Mutating a nanobody against an ArsR family transcriptional regulator

The target was an archaeal ArsR family transcriptional regulator: MKKGRPIKSEIRQNVVEILHYIPKAYGYELYKVYVAIFPKVTLRSIYYHLKKGVDLGEFQVNKVEKEKGNYSWGGEAEKIYYALGPNAKPTGNDRVKEYVESKKQQ

The starting nanobody, numbered sequentially along its chain, was: QVQLQESGGGLVQAGGSLRLSCTTSGRTSGISFLSWFRQAPGEEREFVGAINTRTDSPYYADSVKGRFTISRDNAKNTFYLQMNSLKTEDTAVYYCAAIDSSPGGDQELKVYWGQGTQVTVSS

Predicted complex (target, then binder):
């Protein structure tokens, strides 16, 4: 099967599946979950696909949480939470489901 | 970079209607969504709804579905929140936001905020 365009991505679909079972998550949290379930990708790749997915309507920003700056760079820090957007098409990935259920028991 | 300014807030009785406007200026390339959020005192800034800039397809938080409508007038660089059947629970500062999904290395997407407009729903 050919993959000629970056509109569909296995990595981005895996993030869709994670958000199906973890309905709101910030970017670094998604990265940590991703690498626990799937072959390794970089944090840069996760952020790229989150931004692409927001552009495509597969993800949306559903919550922004301000973290108090307690360090020299001060200022406001924003923790951006992602959720599934209206164009997401989760399939119900069993590996993700089992991972999430195992974490609830801990 | 994009700048946003809300208007149209005020005091309204429960059951009433109010229309908020958000005027955008500056750079809008890379903006994927135009959004409304709200924040009541002591609470986090909560998603209300958004409109996709490519498709003009709106979507809403469950708490406002059927009561609020988002629309856009591209000629005026303005998008709106029509709020109907208002409840006291809708009392908040309302913010418009632009969601910039332009790629940029390791950086997260960027959210640009307006200054906020107060909506107070009295019983």
């Amino acid at each position: 099967m050919k993959k000629g365009r970056p509109i569909k991505s296995e990595i981005r679909q895996n993030v869709v599946e994670i958000l199906h079972y973890i309905p709101k998550a910030y970017g670094y949290e998604l990265y940590k979950v991703y690498v626990a379930i799937f072959p390794k990708v970089t944090l840069r790749s996760i952020y790229y696909h989150l931004k692409k997915g927001v552009d495509l309507g597969e993800f949306q920003v559903n919550k922004v949480e301000k973290e108090k700056g307690n360090y020299s760079w001060g200022g406001e820090a924003e923790k951006i939470y992602y959720a599934l957007g209206p164009n997401a098409k989760p399939t119900g990935n069993d590996r993700v489901k089992e991972y999430v259920e195992s974490k609830k028991q801990q | 970079q994009v700048q946003l300014q809300e208007s149209g807030g005020g005091l309204v009785q429960a059951g009433g209607s109010l229309r908020l406007s958000c005027t955008t200026s500056g750079r809008t390339s890379g903006i994927s969504f135009l959004s409304w959020f709200r924040q009541a005192p002591g609470e986090e800034r909560e998603f209300v709804g958004a409109i996709n800039t490519r498709t003009d397809s709106p979507y809403y938080a469950d708490s406002v579905k059927g009561r609020f409508t988002i629309s856009r007038d591209n000629a005026k660089n303005t998008f709106y929140l029509q709020m109907n059947s208002l409840k006291t629970e809708d009392t908040a500062v309302y913010y418009c936001a632009a969601i910039d999904s332009s790629p940029g290395g390791d950086q997260e997407l960027k959210v640009y905020w307006g200054q906020g407009t107060q909506v107070t729903v009295s019983s």

Every structure and outcome below reflects a computer prediction of the interface, not a laboratory measurement.

The I99V/V111M mutant was predicted to perform like the starting design, which remained the reference. In the binder's CDR3 loop, shortening Ile99 loosened its contact with target Val61, while the longer Met111 settled against target Ile80. The loss and gain may have canceled.

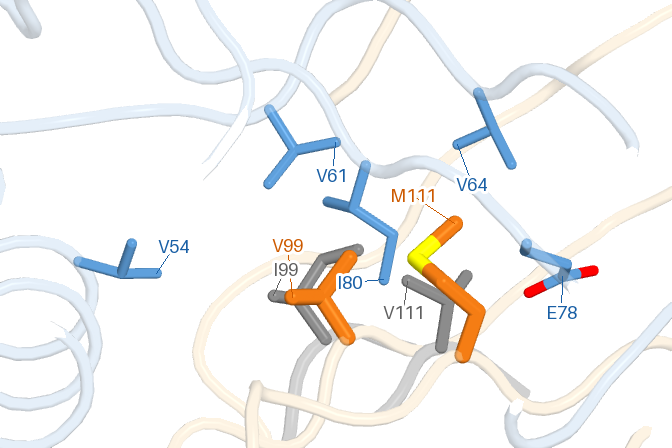
I99V/V111M near target Val54, Val61 and Ile80, with old side chains gray, new ones orange and target residues blue. Here and below, any dashes link polar atoms that lie close in one sampled model; a bond that most other predictions lack is treated as absent in the text.

In terms of predicted binding, S32F/P103V was neither a gain nor a loss. In CDR1, Phe32 replaced serine's hydrogen bond to target Asp55 with packing, and binder Val103 made a backbone hydrogen bond to target Lys51. Neither mutation was kept.

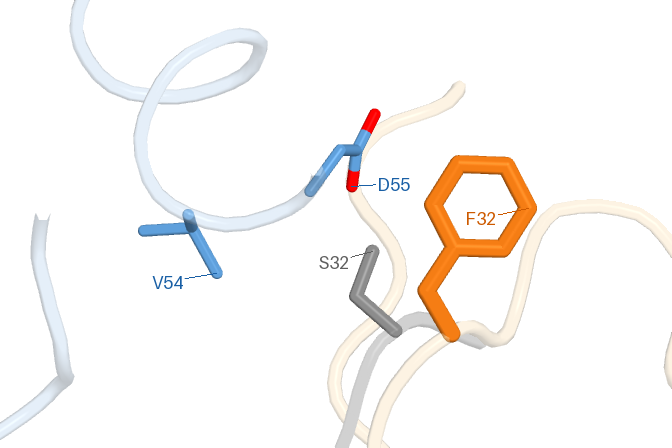
S32F beside target Val54 and Asp55.

The computed affinity of S101Y/E108L came out far behind the reference. Binder Ser101 had rested against target Lys51, while binder Glu108 had lain against target Tyr47 and Ile80 and hydrogen-bonded to Tyr82. The mutant could not be placed reliably, so its contacts offered no explanation.

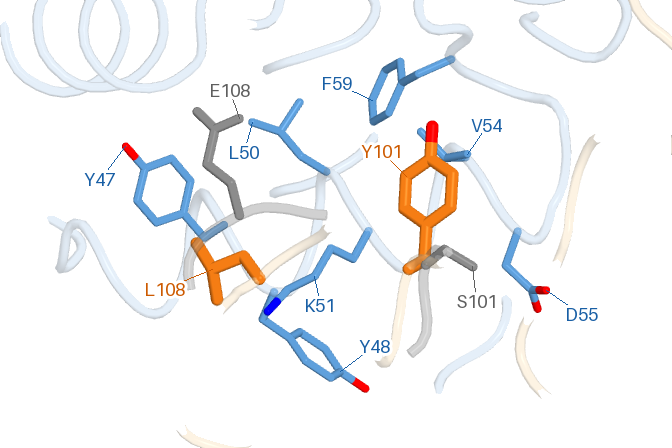
S101Y/E108L laid onto the reference pose, near target Tyr47, Lys51 and Asp55.

Following L109D/V111M, the nanobody was expected to bind far more weakly. Binder Leu109 had nestled among target Lys51, Val61, Ile80 and Tyr82, and no dependable binding geometry emerged for the mutant. Since V111M had been tolerated earlier, the likelier cause was a charge placed in this largely hydrophobic site.

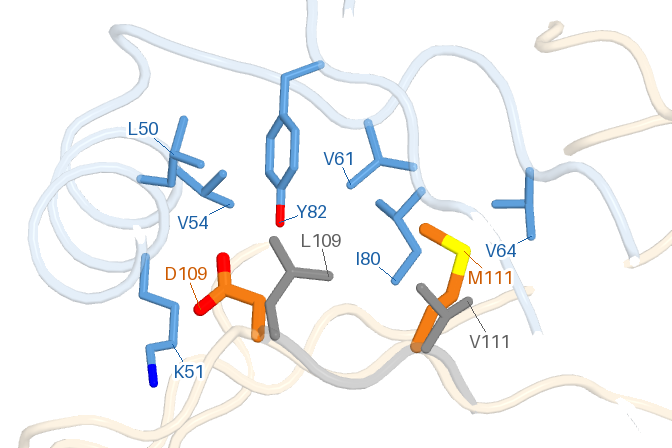
L109D/V111M laid onto the reference pose, near target Lys51, Val61, Ile80 and Tyr82.

P58L/Q107E made the modelled binder stickier toward the target and became the reference. Position 58 in CDR2 had no lasting target contact before or after. Binder Glu107 only grazed target Tyr47 and Lys51, losing glutamine's backbone hydrogen bond to the latter, while binder Pro103 gained contact with target Tyr48. These shifts did not clearly explain the gain.

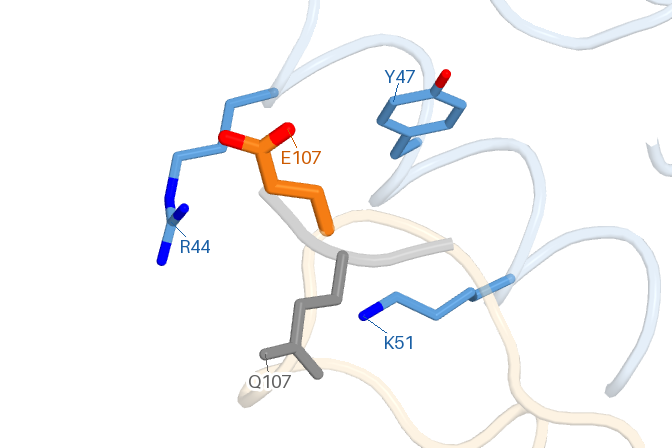
Q107E near target Arg44, Tyr47 and Lys51.

With G104W/E107N, predicted affinity held, and the reference stood. Binder position 104 bonded to target Lys51 through its backbone as either glycine or tryptophan, and Asn107 of the binder added a similar bond. Such bonds need no particular side chain, which may explain the tolerance.

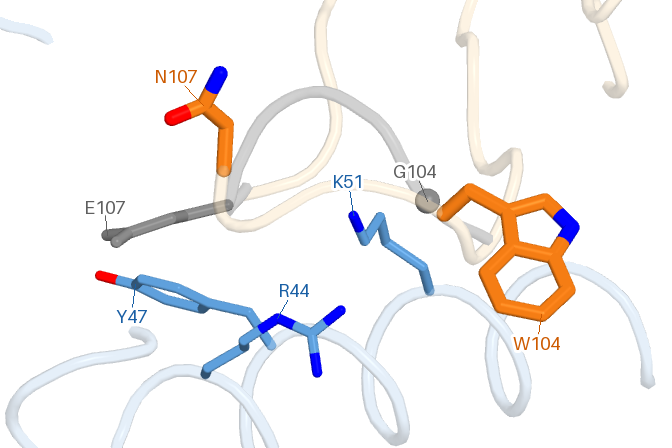
G104W/E107N near target Arg44, Tyr47 and Lys51.

The F33Q mutant was predicted to outperform the reference by a wide margin. In CDR1, Phe33 had leaned on target Val54, whereas Gln33 lay against target Val61 and hydrogen-bonded to its backbone. Binder Asn52 also gained a bond to the backbone of target Val54. The amide probably satisfied a polar main-chain group that a phenyl ring could not. F33Q was carried forward.

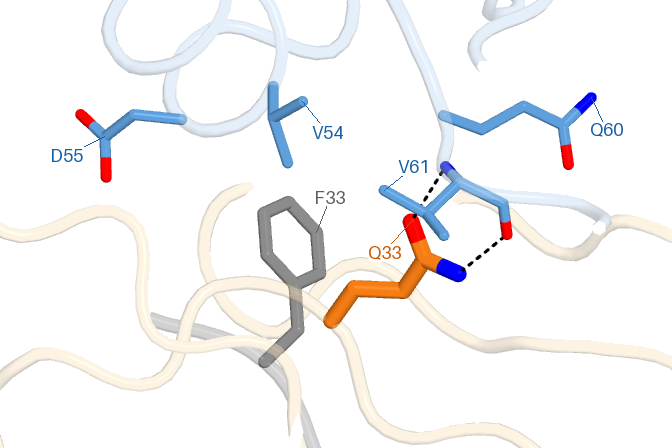
F33Q among target Val54, Asp55, Gln60 and Val61.

For modelled binding, S101Q/E108Y was a step backward. Binder Gln101 hydrogen-bonded to the backbone of target Lys51 but lost serine's contact with Val54. Binder Tyr108 still met target Tyr47 but gave up Ile80 and the bond to Tyr82. Next door, binder Leu109 slipped off target Val61 and Ile80, a plausible source of the loss.

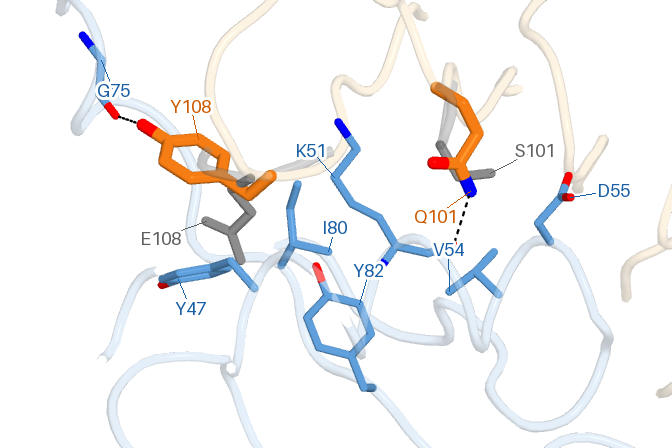
S101Q/E108Y near target Tyr47, Lys51, Ile80 and Tyr82.

Set against the reference, the predicted affinity of E107V/E108Y came out behind. Binder Val107 touched target Arg44 in place of the backbone bond that glutamate now made to target Lys51. Binder Tyr108 again retained only target Tyr47, and binder Leu109 again left target Val61. The repetition suggested that the bulky ring unsettled its neighbor.

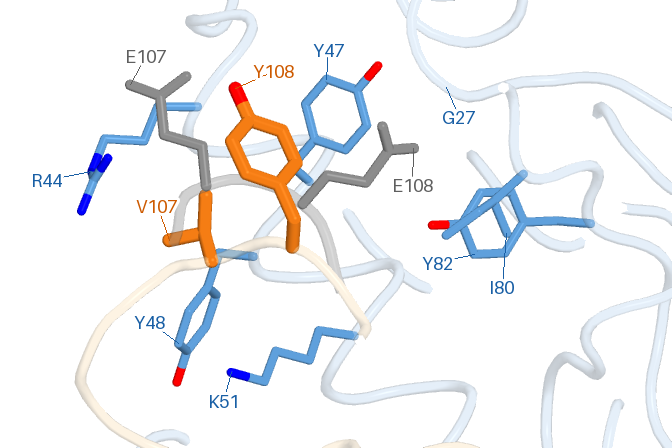
E107V/E108Y near target Arg44, Tyr47, Ile80 and Tyr82.

After E107P, the nanobody was expected to bind about as strongly as before, and the reference was retained. Proline preserved the backbone hydrogen bond to target Lys51 and added contact with target Tyr47, so a negative charge here appeared dispensable.

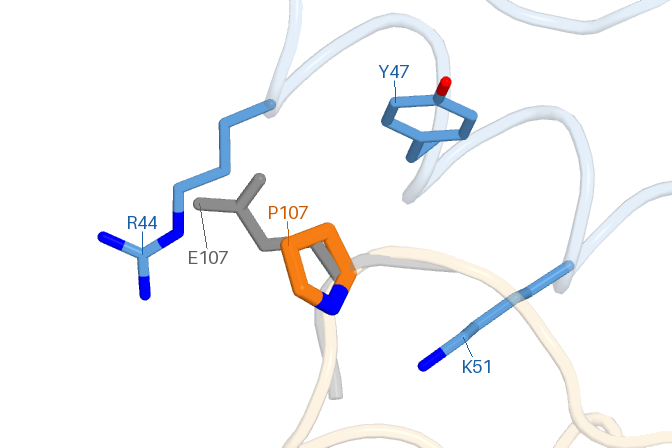
E107P beside target Arg44, Tyr47 and Lys51.

T55I/L109P left the binder less sticky in the prediction. Position 55 in CDR2 only brushed the target either way. Binder Pro109 kept contact with target Lys51 and Tyr82 but lost Val54, Val61 and Ile80, and binder Glu108 lost its bond to target Tyr82. Proline was probably too short and rigid to fill leucine's place.

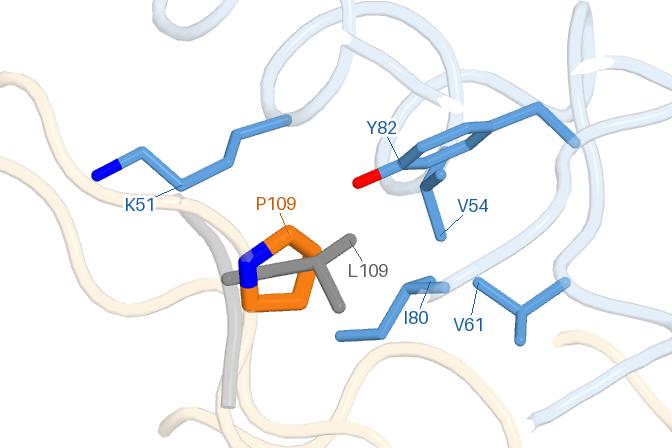
L109P among target Lys51, Val54, Val61, Ile80 and Tyr82.

As a result of Y59R/S101T, computed affinity increased, and this mutant became the reference. In CDR2, Arg59 lay against target Gln60 and Pro86, as tyrosine had. Binder Thr101 kept serine's contacts with target Lys51 and Val54 and added packing and a hydrogen bond to Asp55, to which binder Ser32 also bonded again. Threonine's methyl and hydroxyl plausibly suited this mixed helical surface, though neither mutation was tested alone.

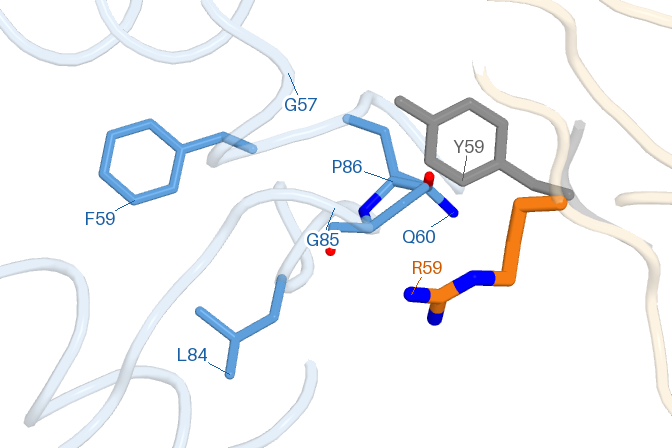
Y59R near target Gln60, Leu84 and Pro86.

The T101E/L109D mutant was predicted to underperform the reference severely. Binder Glu101 kept only target Lys51, losing Val54 and Asp55. Binder Asp109 formed a salt bridge with target Lys51 but surrendered all of leucine's packing. The ion pair apparently could not repay that loss, and an acid near target Asp55 may have added to the cost.

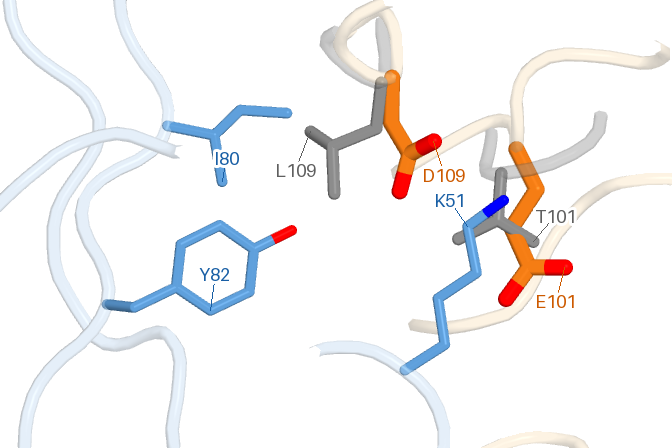
T101E/L109D near target Lys51, Ile80 and Tyr82, with the old binder laid onto the new pose.

In predicted binding, R59L/E108L was neither better nor worse, and it was not kept. Binder Leu59 held target Gln60 but lost Pro86, while binder Leu108 held target Tyr47 but lost Ile80 and the bond to Tyr82. That bond thus seemed optional, pointing to tyrosine as the likelier problem in S101Y/E108L, although the backgrounds differed.

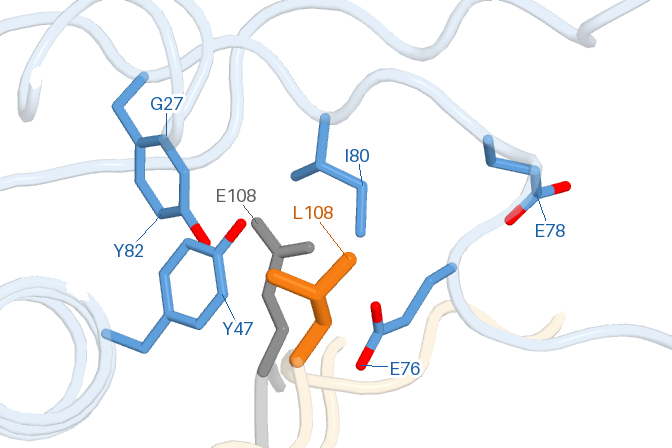
E108L near target Tyr47, Ile80 and Tyr82.

The modelled affinity of N52F/D106G came out even, leaving the reference in place. Binder Phe52 exchanged asparagine's bond to the backbone of target Val54 for packing against target Gln60 and Pro86. Binder Gly106 traded a salt bridge with target Arg44 for a backbone bond to target Lys51. The exchanges may have balanced.

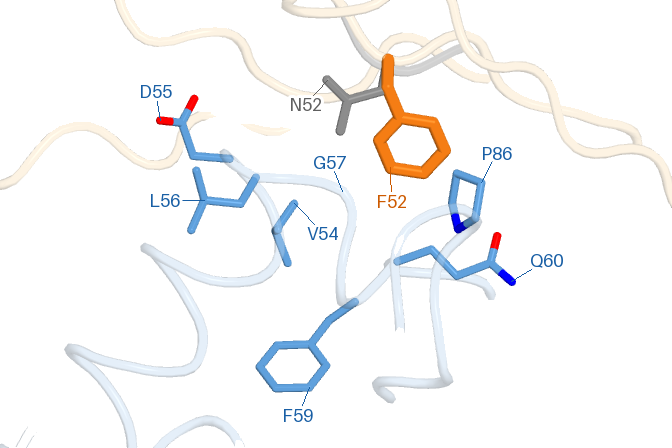
N52F near target Val54, Gln60 and Pro86.

Following L58D/E107Q, the nanobody was predicted to bind about as well as before, and neither mutation was kept. Binder position 58 still only skimmed target Pro86, and binder Gln107 preserved the backbone bond to target Lys51. Neither side chain seemed important here, leaving the earlier gain from P58L/Q107E unexplained.

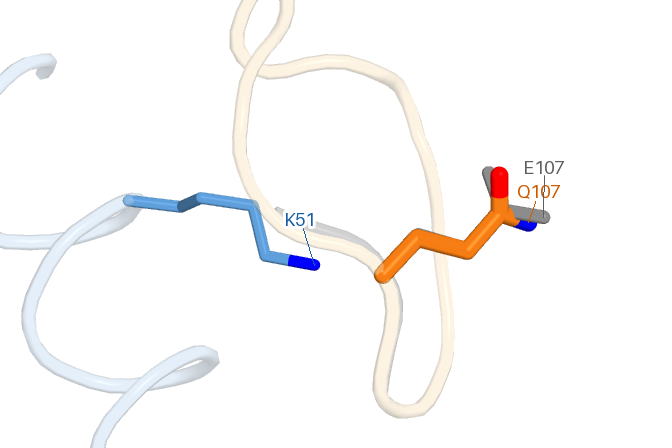
E107Q beside target Lys51.

With R59G/T101D, expected affinity decreased. Binder Gly59 had no side chain to lay against target Gln60 and Pro86. Binder Asp101 lost threonine's packing and hydrogen bond and brought a negative charge close to target Asp55, which also lost its bond from binder Ser32. Both repulsion and lost packing could have contributed.

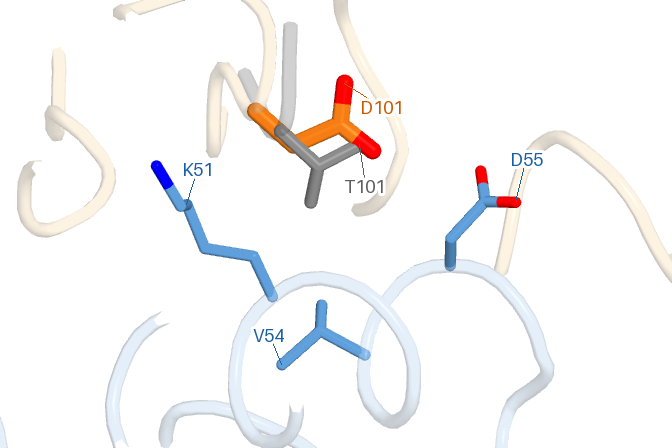
T101D near target Lys51, Val54 and Asp55.

The best design overall carried F33Q/P58L/Y59R/S101T/Q107E and was predicted to bind far better than the start, with a confidently modelled interface. Its sequence was: QVQLQESGGGLVQAGGSLRLSCTTSGRTSGISQLSWFRQAPGEEREFVGAINTRTDSLRYADSVKGRFTISRDNAKNTFYLQMNSLKTEDTAVYYCAAIDTSPGGDEELKVYWGQGTQVTVSS

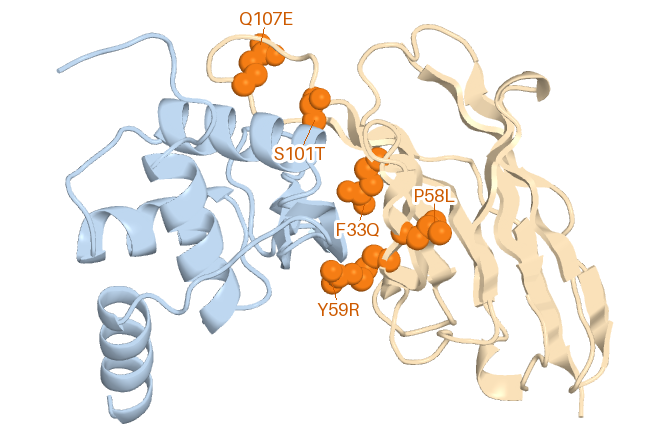
The final complex, with the target pale blue, the binder pale orange and side chains that differ from the start as orange spheres.

Against this target, the predictions favored a hydrophobic anchor supported by well-placed hydrogen bonds. Binder Leu109 supplied the anchor among target Lys51, Val61, Ile80 and Tyr82. Glutamine at binder position 33, bonding to the backbone of target Val61, gave the only gain traceable to a single mutation. On the less certain evidence of paired mutations, binder position 101 suited a small, neutral hydroxyl side chain such as threonine beside target Asp55, and position 59 one long enough to reach target Gln60. Binder position 108 accepted glutamate or, in one pairing, leucine, while positions 104 and 107, which acted mainly through the backbone, allowed variety. The predictions disfavored mutants with aspartate or proline at 109, bulky or acidic residues at 101, tyrosine at 108 or glycine at 59.